# Editing a minibinder against a Gordonibacter TorD/DmsD family chaperone

The target is a TorD/DmsD family molecular chaperone from Gordonibacter: MKRVGAMDAAARSRHEAARCLLLAEAFADAPTAEVVERCRAAWAEADERQGGRAGINCANSGTDGNAKADHSGDLAGSGCTTGHLENAFSEPDLRDIRVDYTALCCGTNADSPLPYESIYRGGERLLKGPGCVGLAELYKREGFLPPKGASNEPEDFLPTLLGFLAFLHEEEADAREAGDDGAAARATNLADAFRLEHLHWAPRYVDEALRIAGTPFYRRALAELRVLAEA

The starting design is a helical minibinder of 81 residues: MTEEEREEDMEELRELFEEFLEAIKEYREAGEEDKEDIFTRIARIMREFILVYLSSQNPDDPEAQRYYRRMKEELYKAIGV

Computed backbone of the complex, before any changes:
Amino acid sequence: MKRVGAMDAAARSRHEAARCLLLAEAFADAPTAEVVERCRAAWAEADERQGGRAGINCANSGTDGNAKADHSGDLAGSGCTTGHLENAFSEPDLRDIRVDYTALCCGTNADSPLPYESIYRGGERLLKGPGCVGLAELYKREGFLPPKGASNEPEDFLPTLLGFLAFLHEEEADAREAGDDGAAARATNLADAFRLEHLHWAPRYVDEALRIAGTPFYRRALAELRVLAEA
Amino acid sequence: MTEEEREEDMEELRELFEEFLEAIKEYREAGEEDKEDIFTRIARIMREFILVYLSSQNPDDPEAQRYYRRMKEELYKAIGV
């Protein structure tokens, strides 16, 4: 018999997987209109949950963890009202977002940030370096298959790392729904270890990217990435 | 690095740059409803170029730097930035 708490925990794990996959889409290819709409909808929903609590002044309570999460994830202090969600997207916005993608992910100049772990490990901005060591073996061991026919992207490409983290969160959720506490603990521990080992560089990427990001879309995506990498 | 390895890397960069230019031409000629997919392909070619460029140990090669600079210039010209 499943407990109500186990089903709630599984739902949280699937929510984390969805967050990882959404960011993977934002950084994998130049975003389509559908990707932008899904991201904005998810972020508006998250903002509504946080902004909908009346009279919450947490300065005198022991909820310091929430304050740190709010501080790291909410760079825009100005509230976004739900009444303007339909007007958040326009055709010029999409073009600007796609141009931003090339600056953030395609190396449009020599100092551009690049979303590959090996750029930030080893100190020499070299691809296929220390960040890739062991990732292929890890993906194989865990049964994670990067997309078939993927181009020549290295194993340490940010969307692939996020895809694997999502895979581990889905394993958490499956184990929790099955009542298998041992499997759930294993998946949780592996997800935590993977984030620390293979996403520790992401805040540096975010710092570099925020200096040049030109759209609210990517500024929000980068803030979300930092929260995820530091969790 | 041997001169043969350098020439192989440079030939790959030249091929990718030619592929990029073909995609840019297709982008300029396409109707608006087709440009989104073509842009995605342009961005993928650019990512592949930078992977070869940084992996080839030729980032200081003047010919490679000329392709890289031209790639940015042609992109911005085609999209009107």

The site on the target brings together the stretch from Ala28 to Ala33, a helix bearing Arg98, Tyr101 and Thr102, the loop that follows from Cys106, and further loop residues including Tyr116, Glu153 and Pro154. It mixes nonpolar surface with charges and exposed backbone. The binder meets it mainly through helix 2, with support from helix 3.

All structures and binding outcomes here are computed, not measured. Each design applies its edits to the running best, which at first is the starting binder.

## Glu36His

Binder Glu36, in helix 2, rests against target Thr32 and hydrogen-bonds to the backbone of target Ala33, with the like charge of target Glu34 nearby. The predicted interaction between the target and the Glu36His variant suffers greatly.

No reliable complex emerges, so the new contacts are unknown. Carboxylates are good partners for backbone NH groups, and histidine may be unable to reproduce that geometry. The edit is dropped.

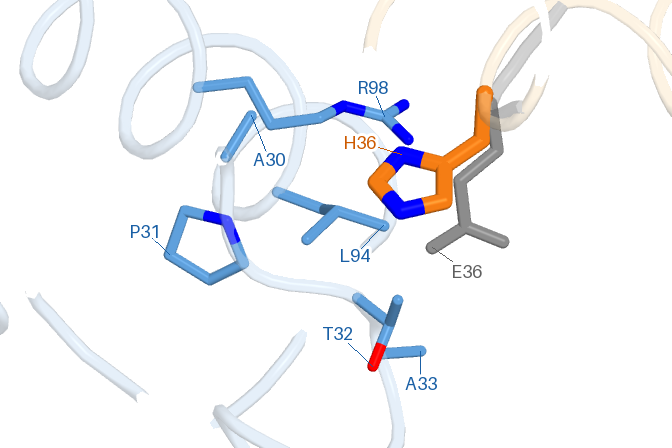
Glu36His overlaid on the earlier pose, with the old side chain gray, the new one orange, and target residues including Thr32, Ala33 and Arg98 blue. Each close-up shows one of several predicted models, with close polar atoms joined by dashes; the text follows the consensus of the predictions, so the two can differ.

## Phe39Trp

Binder Phe39, a turn further along, sits among target Ala30, Arg98 and Thr102. With Phe39Trp, the binder is predicted to end up binding far worse.

The variant cannot be placed with confidence. Tryptophan is also aromatic, but its double ring is plausibly too large for this space. Phenylalanine stays.

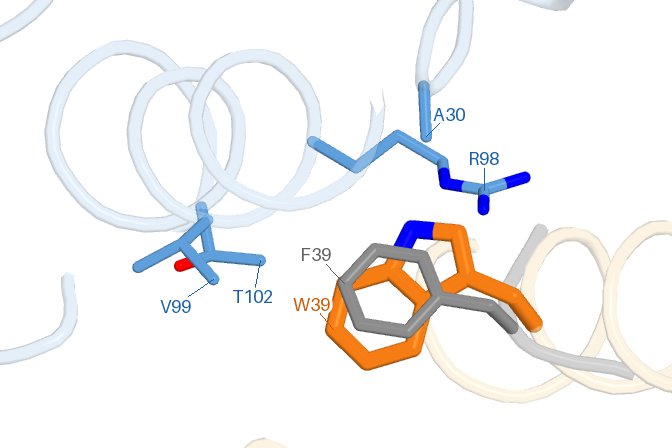
Phe39Trp overlaid on the earlier pose, beside target Ala30, Arg98 and Thr102.

## Leu51Glu/Lys72Arg

Binder Leu51, in helix 2, touches target Tyr116, Leu127, Glu153 and Pro154, while binder Lys72, in helix 3, leans on target Thr108. Benchmarked against the running best, this variant ranks far lower for predicted binding.

Its placement is uncertain, and neither edit is kept. Their effects cannot be separated, although putting a carboxylate on a largely nonpolar patch beside target Glu153 looks more disruptive than exchanging two positive residues.

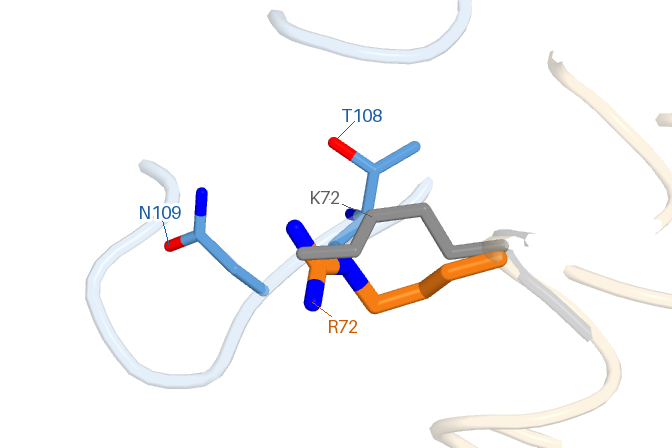
Lys72Arg overlaid on the earlier pose, beside target Thr108 and Asn109.

## Arg47Lys

Binder Arg47, in helix 2, forms salt bridges with target Asp29 and Glu153. It also hydrogen-bonds to the target's Tyr101 and Ala28 backbone, and lies against its Cys106 and Phe157. Arg47Lys yields roughly equal predicted affinity.

Lysine retains those polar contacts, though it loses target Phe157, and binder Thr40 parts from target Asp29. A long, positive side chain seems to be what matters most. With no clear gain, arginine stays.

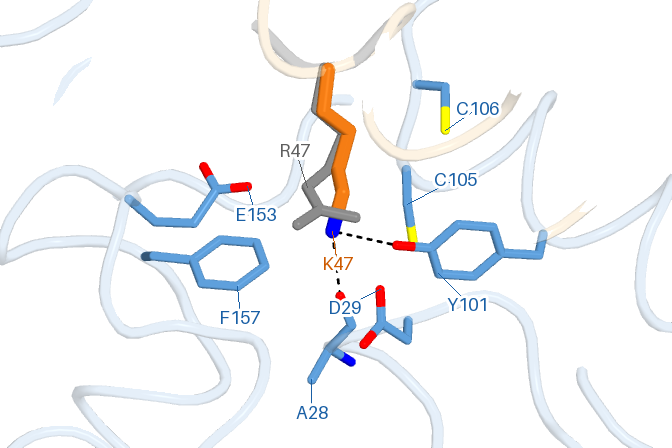
Arg47Lys among target Ala28, Asp29, Tyr101, Glu153 and Phe157.

## Glu32Tyr/Phe39Arg

Binder Glu32, early in helix 2, has no consistent partner, whereas binder Phe39 contacts target Ala30, Arg98 and Thr102. The model suggests that Glu32Tyr/Phe39Arg leaves affinity far lower than before.

There is no dependable pose to inspect. Replacing the ring with a positive charge near target Arg98 could be costly, but the tyrosine may contribute too. Both edits are discarded.

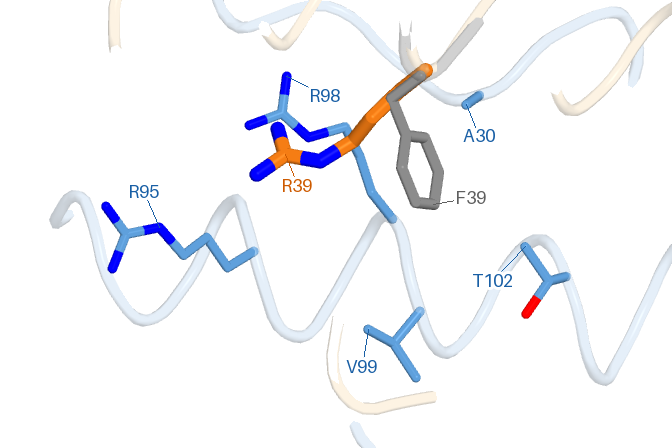
Phe39Arg overlaid on the earlier pose, near target Ala30, Arg95, Arg98 and Thr102.

## Leu51Pro

Binder Leu51 covers the patch around target Tyr116, Leu127 and Pro154. With proline in its place, the modelled interaction suffers severely.

Proline makes no lasting contact with the target. It lacks both leucine's reach and the backbone NH that a helix uses for hydrogen bonding, so lost packing and helix distortion are both plausible causes. Leucine is retained.

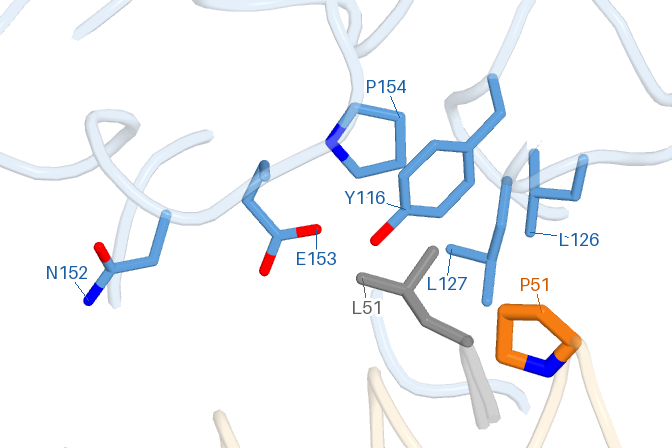
Leu51Pro beside target Tyr116, Leu127, Glu153 and Pro154.

## Glu32Val/Leu75Ile

Binder Glu32 has no regular target contact, and binder Leu75, in helix 3, rests on target Thr102. With Glu32Val/Leu75Ile, the binder is expected to bind much worse.

The complex is too uncertain for contacts to explain why. Both new residues branch at the beta carbon, which helices tend to disfavor, so either could be responsible. Neither is carried forward.

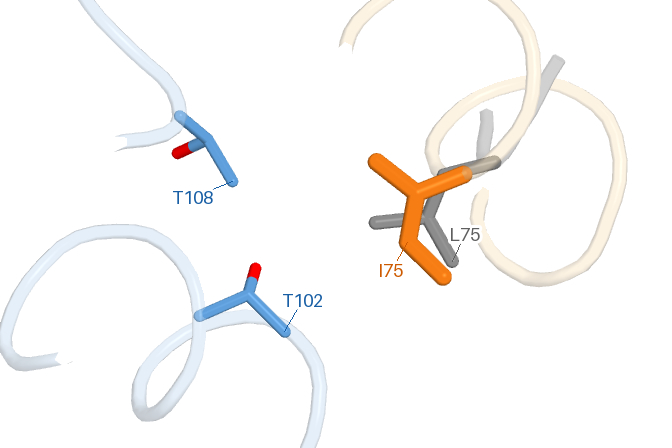
Leu75Ile beside target Thr102 and Thr108.

## Glu32Ser/Phe39Gln

This design changes the unpartnered binder Glu32 along with binder Phe39, whose ring meets target Ala30, Arg98 and Thr102. Against the running best, it ranks far lower for computed binding.

No trustworthy pose results, and the edits are dropped. Polar glutamine probably replaces a phenyl ring poorly, which fits the other losses involving position 39, although serine's share is unknown.

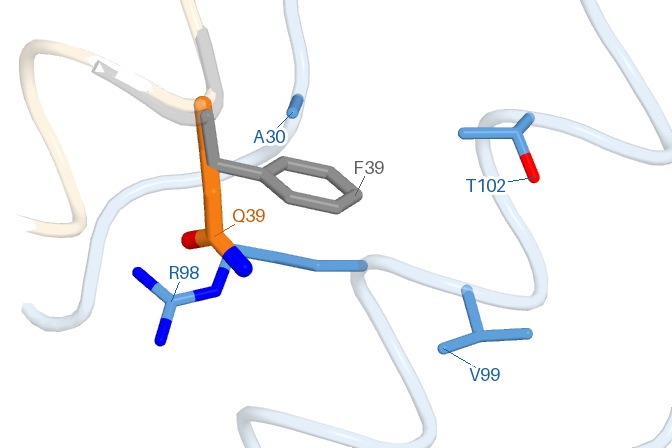
Phe39Gln overlaid on the earlier pose, beside target Ala30, Arg98 and Thr102.

## Arg47His

Binder Arg47 links target Asp29 and Glu153 and reaches target Tyr101. Arg47His brings a large loss of predicted affinity.

The model cannot settle on a bound arrangement. Histidine is shorter than arginine or lysine and mostly uncharged at neutral pH, so it probably cannot bridge the acids. The running best is unchanged.

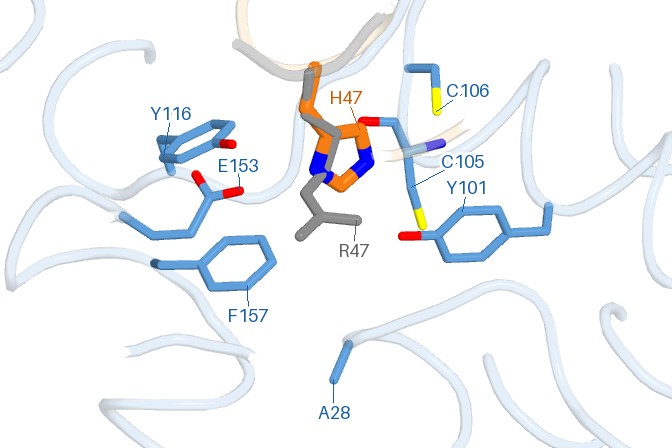
Arg47His among target Ala28, Tyr101, Glu153 and Phe157.

## Leu54Phe/Leu75Asp

Binder Leu54, late in helix 2, touches target Leu127, and binder Leu75 touches target Thr102. The model suggests that this pair of edits leaves affinity much lower.

The new contacts cannot be read reliably. Phenylalanine might crowd its neighbors, while aspartate would put a charge where a nonpolar side chain had fitted. Either could account for the loss, and both leucines stay.

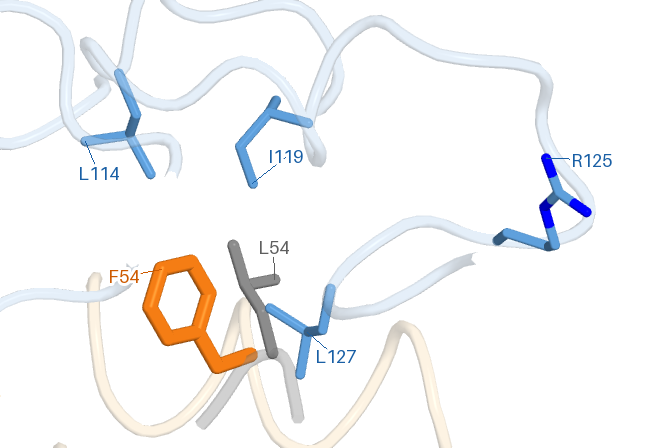
Leu54Phe near target Leu114, Ile119, Arg125 and Leu127.

## Glu32His

Binder Glu32, which has no stable contact with the target, now changes alone. The predicted interaction suffers.

Histidine lies against target Glu91 and hydrogen-bonds to it, so the contacts do not explain the decline. An added hydrogen bond need not improve a design, and this edit is left behind.

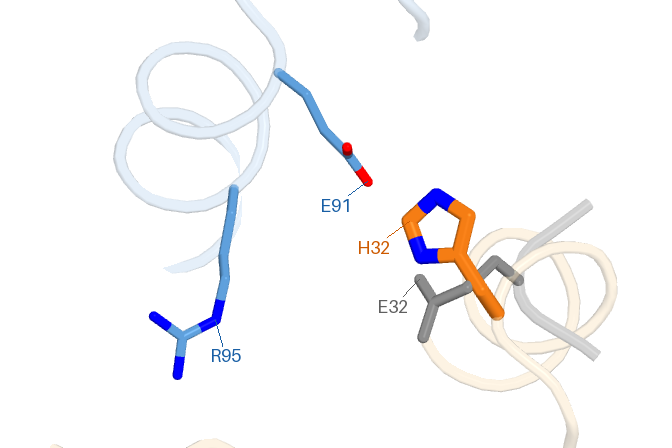
Glu32His beside target Glu91 and Arg95.

## Thr40Ile

Binder Thr40, in helix 2, lies against target Asp29. With Thr40Ile, the binder ends up binding better in the prediction.

Isoleucine keeps that contact and also reaches target Ala30, while binder Glu32 comes near the like charge of target Glu91. Trading a hydroxyl for a larger nonpolar group likely improves the fit against this target loop. This design becomes the running best.

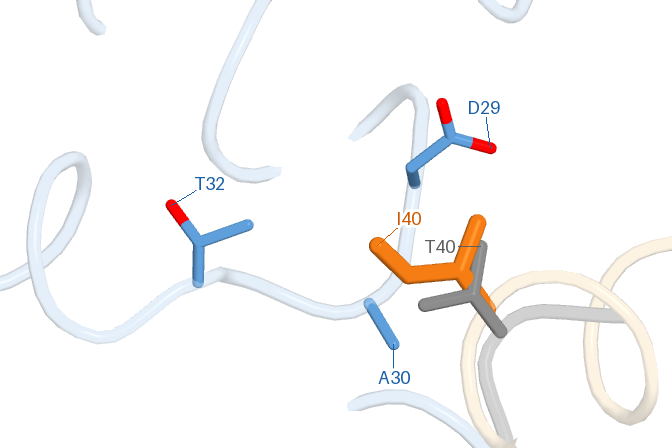
Thr40Ile beside target Asp29, Ala30 and Thr32.

## Glu32Arg/Ile40Met

Binder Glu32 now sits near target Glu91, and binder Ile40 covers target Asp29 and Ala30. Compared with the running best, Glu32Arg/Ile40Met ranks lower for predicted binding.

The binder shifts. Its arginine only grazes target Asn87, Ala88 and Phe89, and its methionine moves onto target Arg98 and Thr102. Binder Ala43 and Met46 gain contacts, but binder Glu36 loses its hold on target Thr32 and Ala33 and its packing against target Arg98. That trade may explain the loss, though neither edit can be singled out. The Thr40Ile design stands.

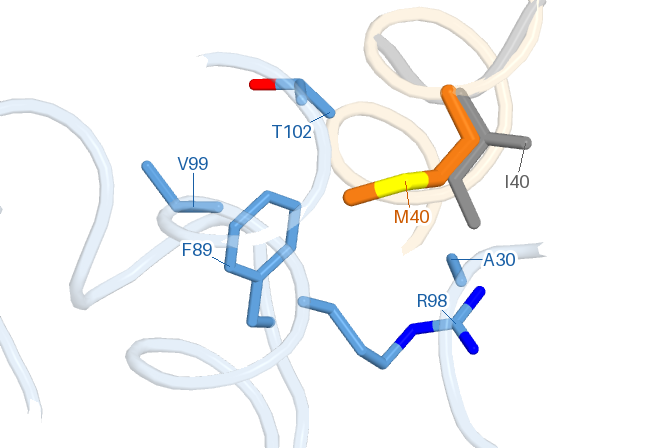
Ile40Met with the old binder overlaid on the new pose, near target Ala30, Arg98 and Thr102.

## Glu36Asn

In the running best, binder Glu36 contacts target Thr32 and the Ala33 backbone, and also forms a salt bridge with target Arg98. Glu36Asn gives a steep drop in predicted affinity.

Asparagine touches and hydrogen-bonds to target Arg98 but no longer holds target Thr32 or Ala33, and binder Ile40 loses target Ala30. Together with Glu36His, this suggests that glutamate's reach and charge suit the position. Glutamate stays.

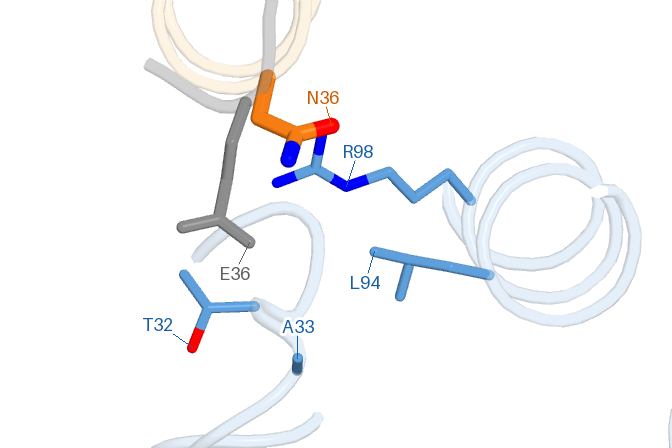
Glu36Asn among target Thr32, Ala33, Leu94 and Arg98.

## Arg47Ala

Binder Arg47 still engages the target's Asp29, Glu153, Tyr101 and Ala28, and now also hydrogen-bonds to the backbone of target Gly149. The model suggests that Arg47Ala leaves affinity far lower than before.

No convincing complex is found. A methyl group can replace none of those polar side-chain interactions, which probably explains why lysine is tolerated and alanine is not. The edit is discarded.

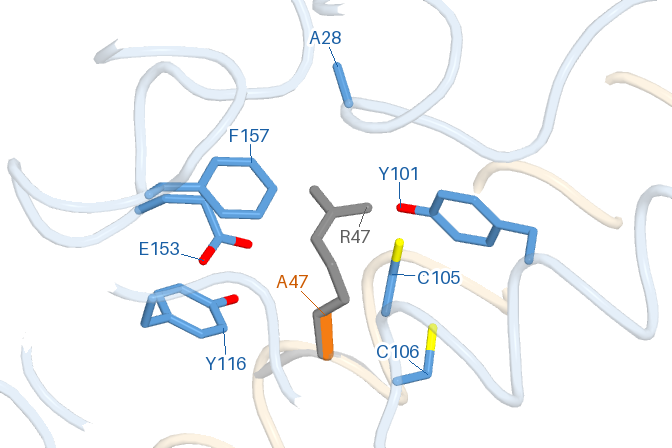
Arg47Ala overlaid on the earlier pose, among target Ala28, Tyr101, Glu153 and Phe157.

## Ala43Thr/Ile79Leu

Binder Ala43, in helix 2, touches target Tyr101, and binder Ile79, in helix 3, makes a backbone hydrogen bond with target Arg95. The predicted interaction with the target benefits from Ala43Thr/Ile79Leu.

Threonine contacts both target Tyr101 and Cys106, and leucine settles against target Arg98 and Val99. Target Arg98 gains a hydrogen bond from binder Tyr27, in helix 1, while parting from binder Glu36, and binder Ile40 loses target Ala30. Fuller packing may outweigh those losses, but the credit cannot be divided between the edits. Both are carried forward.

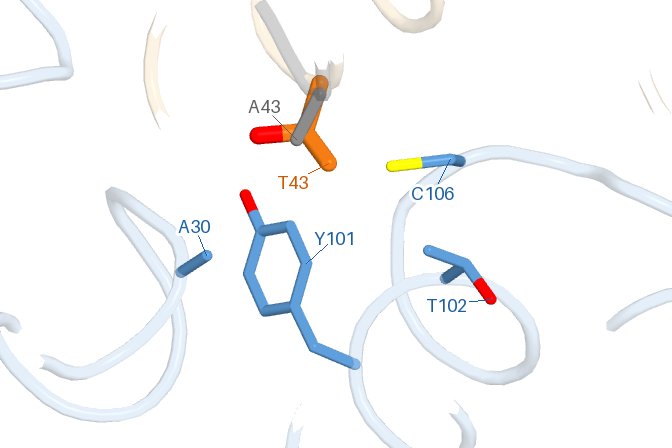
Ala43Thr beside target Ala30, Tyr101, Thr102 and Cys106.

## What this target wants from a binder

The overall best design is Thr40Ile/Ala43Thr/Ile79Leu, which has a confidently modelled interface and is predicted to bind far better than the start.

Its sequence is: MTEEEREEDMEELRELFEEFLEAIKEYREAGEEDKEDIFIRITRIMREFILVYLSSQNPDDPEAQRYYRRMKEELYKALGV

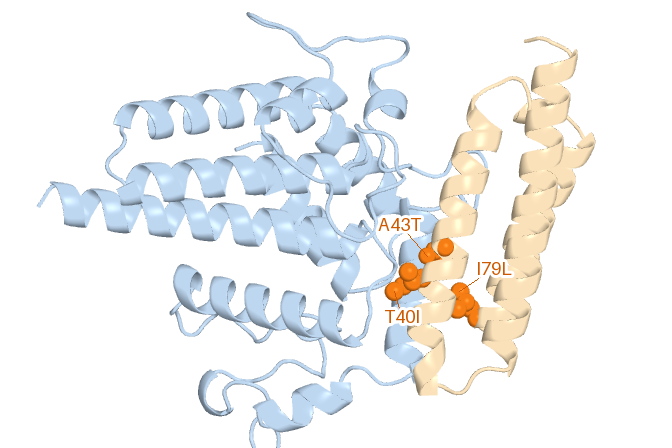
The whole final complex, with the target pale blue, the binder pale orange and the side chains of Thr40Ile/Ala43Thr/Ile79Leu as orange spheres.

The predictions favor keeping the anchors of binder helix 2. Position 47 calls for a long, positive side chain, arginine or lysine, between target Asp29 and Glu153. Position 36 prefers glutamate by the target's Thr32 and Ala33 backbone. Position 39 suits phenylalanine among target Ala30, Arg98 and Thr102, and position 51 suits leucine against target Tyr116 and Pro154.

Around these anchors, the predictions favor modest packing changes: isoleucine at binder position 40, and threonine at 43 together with leucine at 79. In helix 3, binder Leu75 remains on target Thr102, while binder Tyr68, Lys72 and Tyr76 hold the target loop around Thr108, though none of these is tested alone.

The predicted losses argue against shorter, neutral residues at binder positions 36 and 47, tryptophan at 39, proline at 51 and histidine at 32. More tentatively, because the evidence comes from paired edits, they also discourage polar or charged side chains at the nonpolar positions 39, 51 and 75.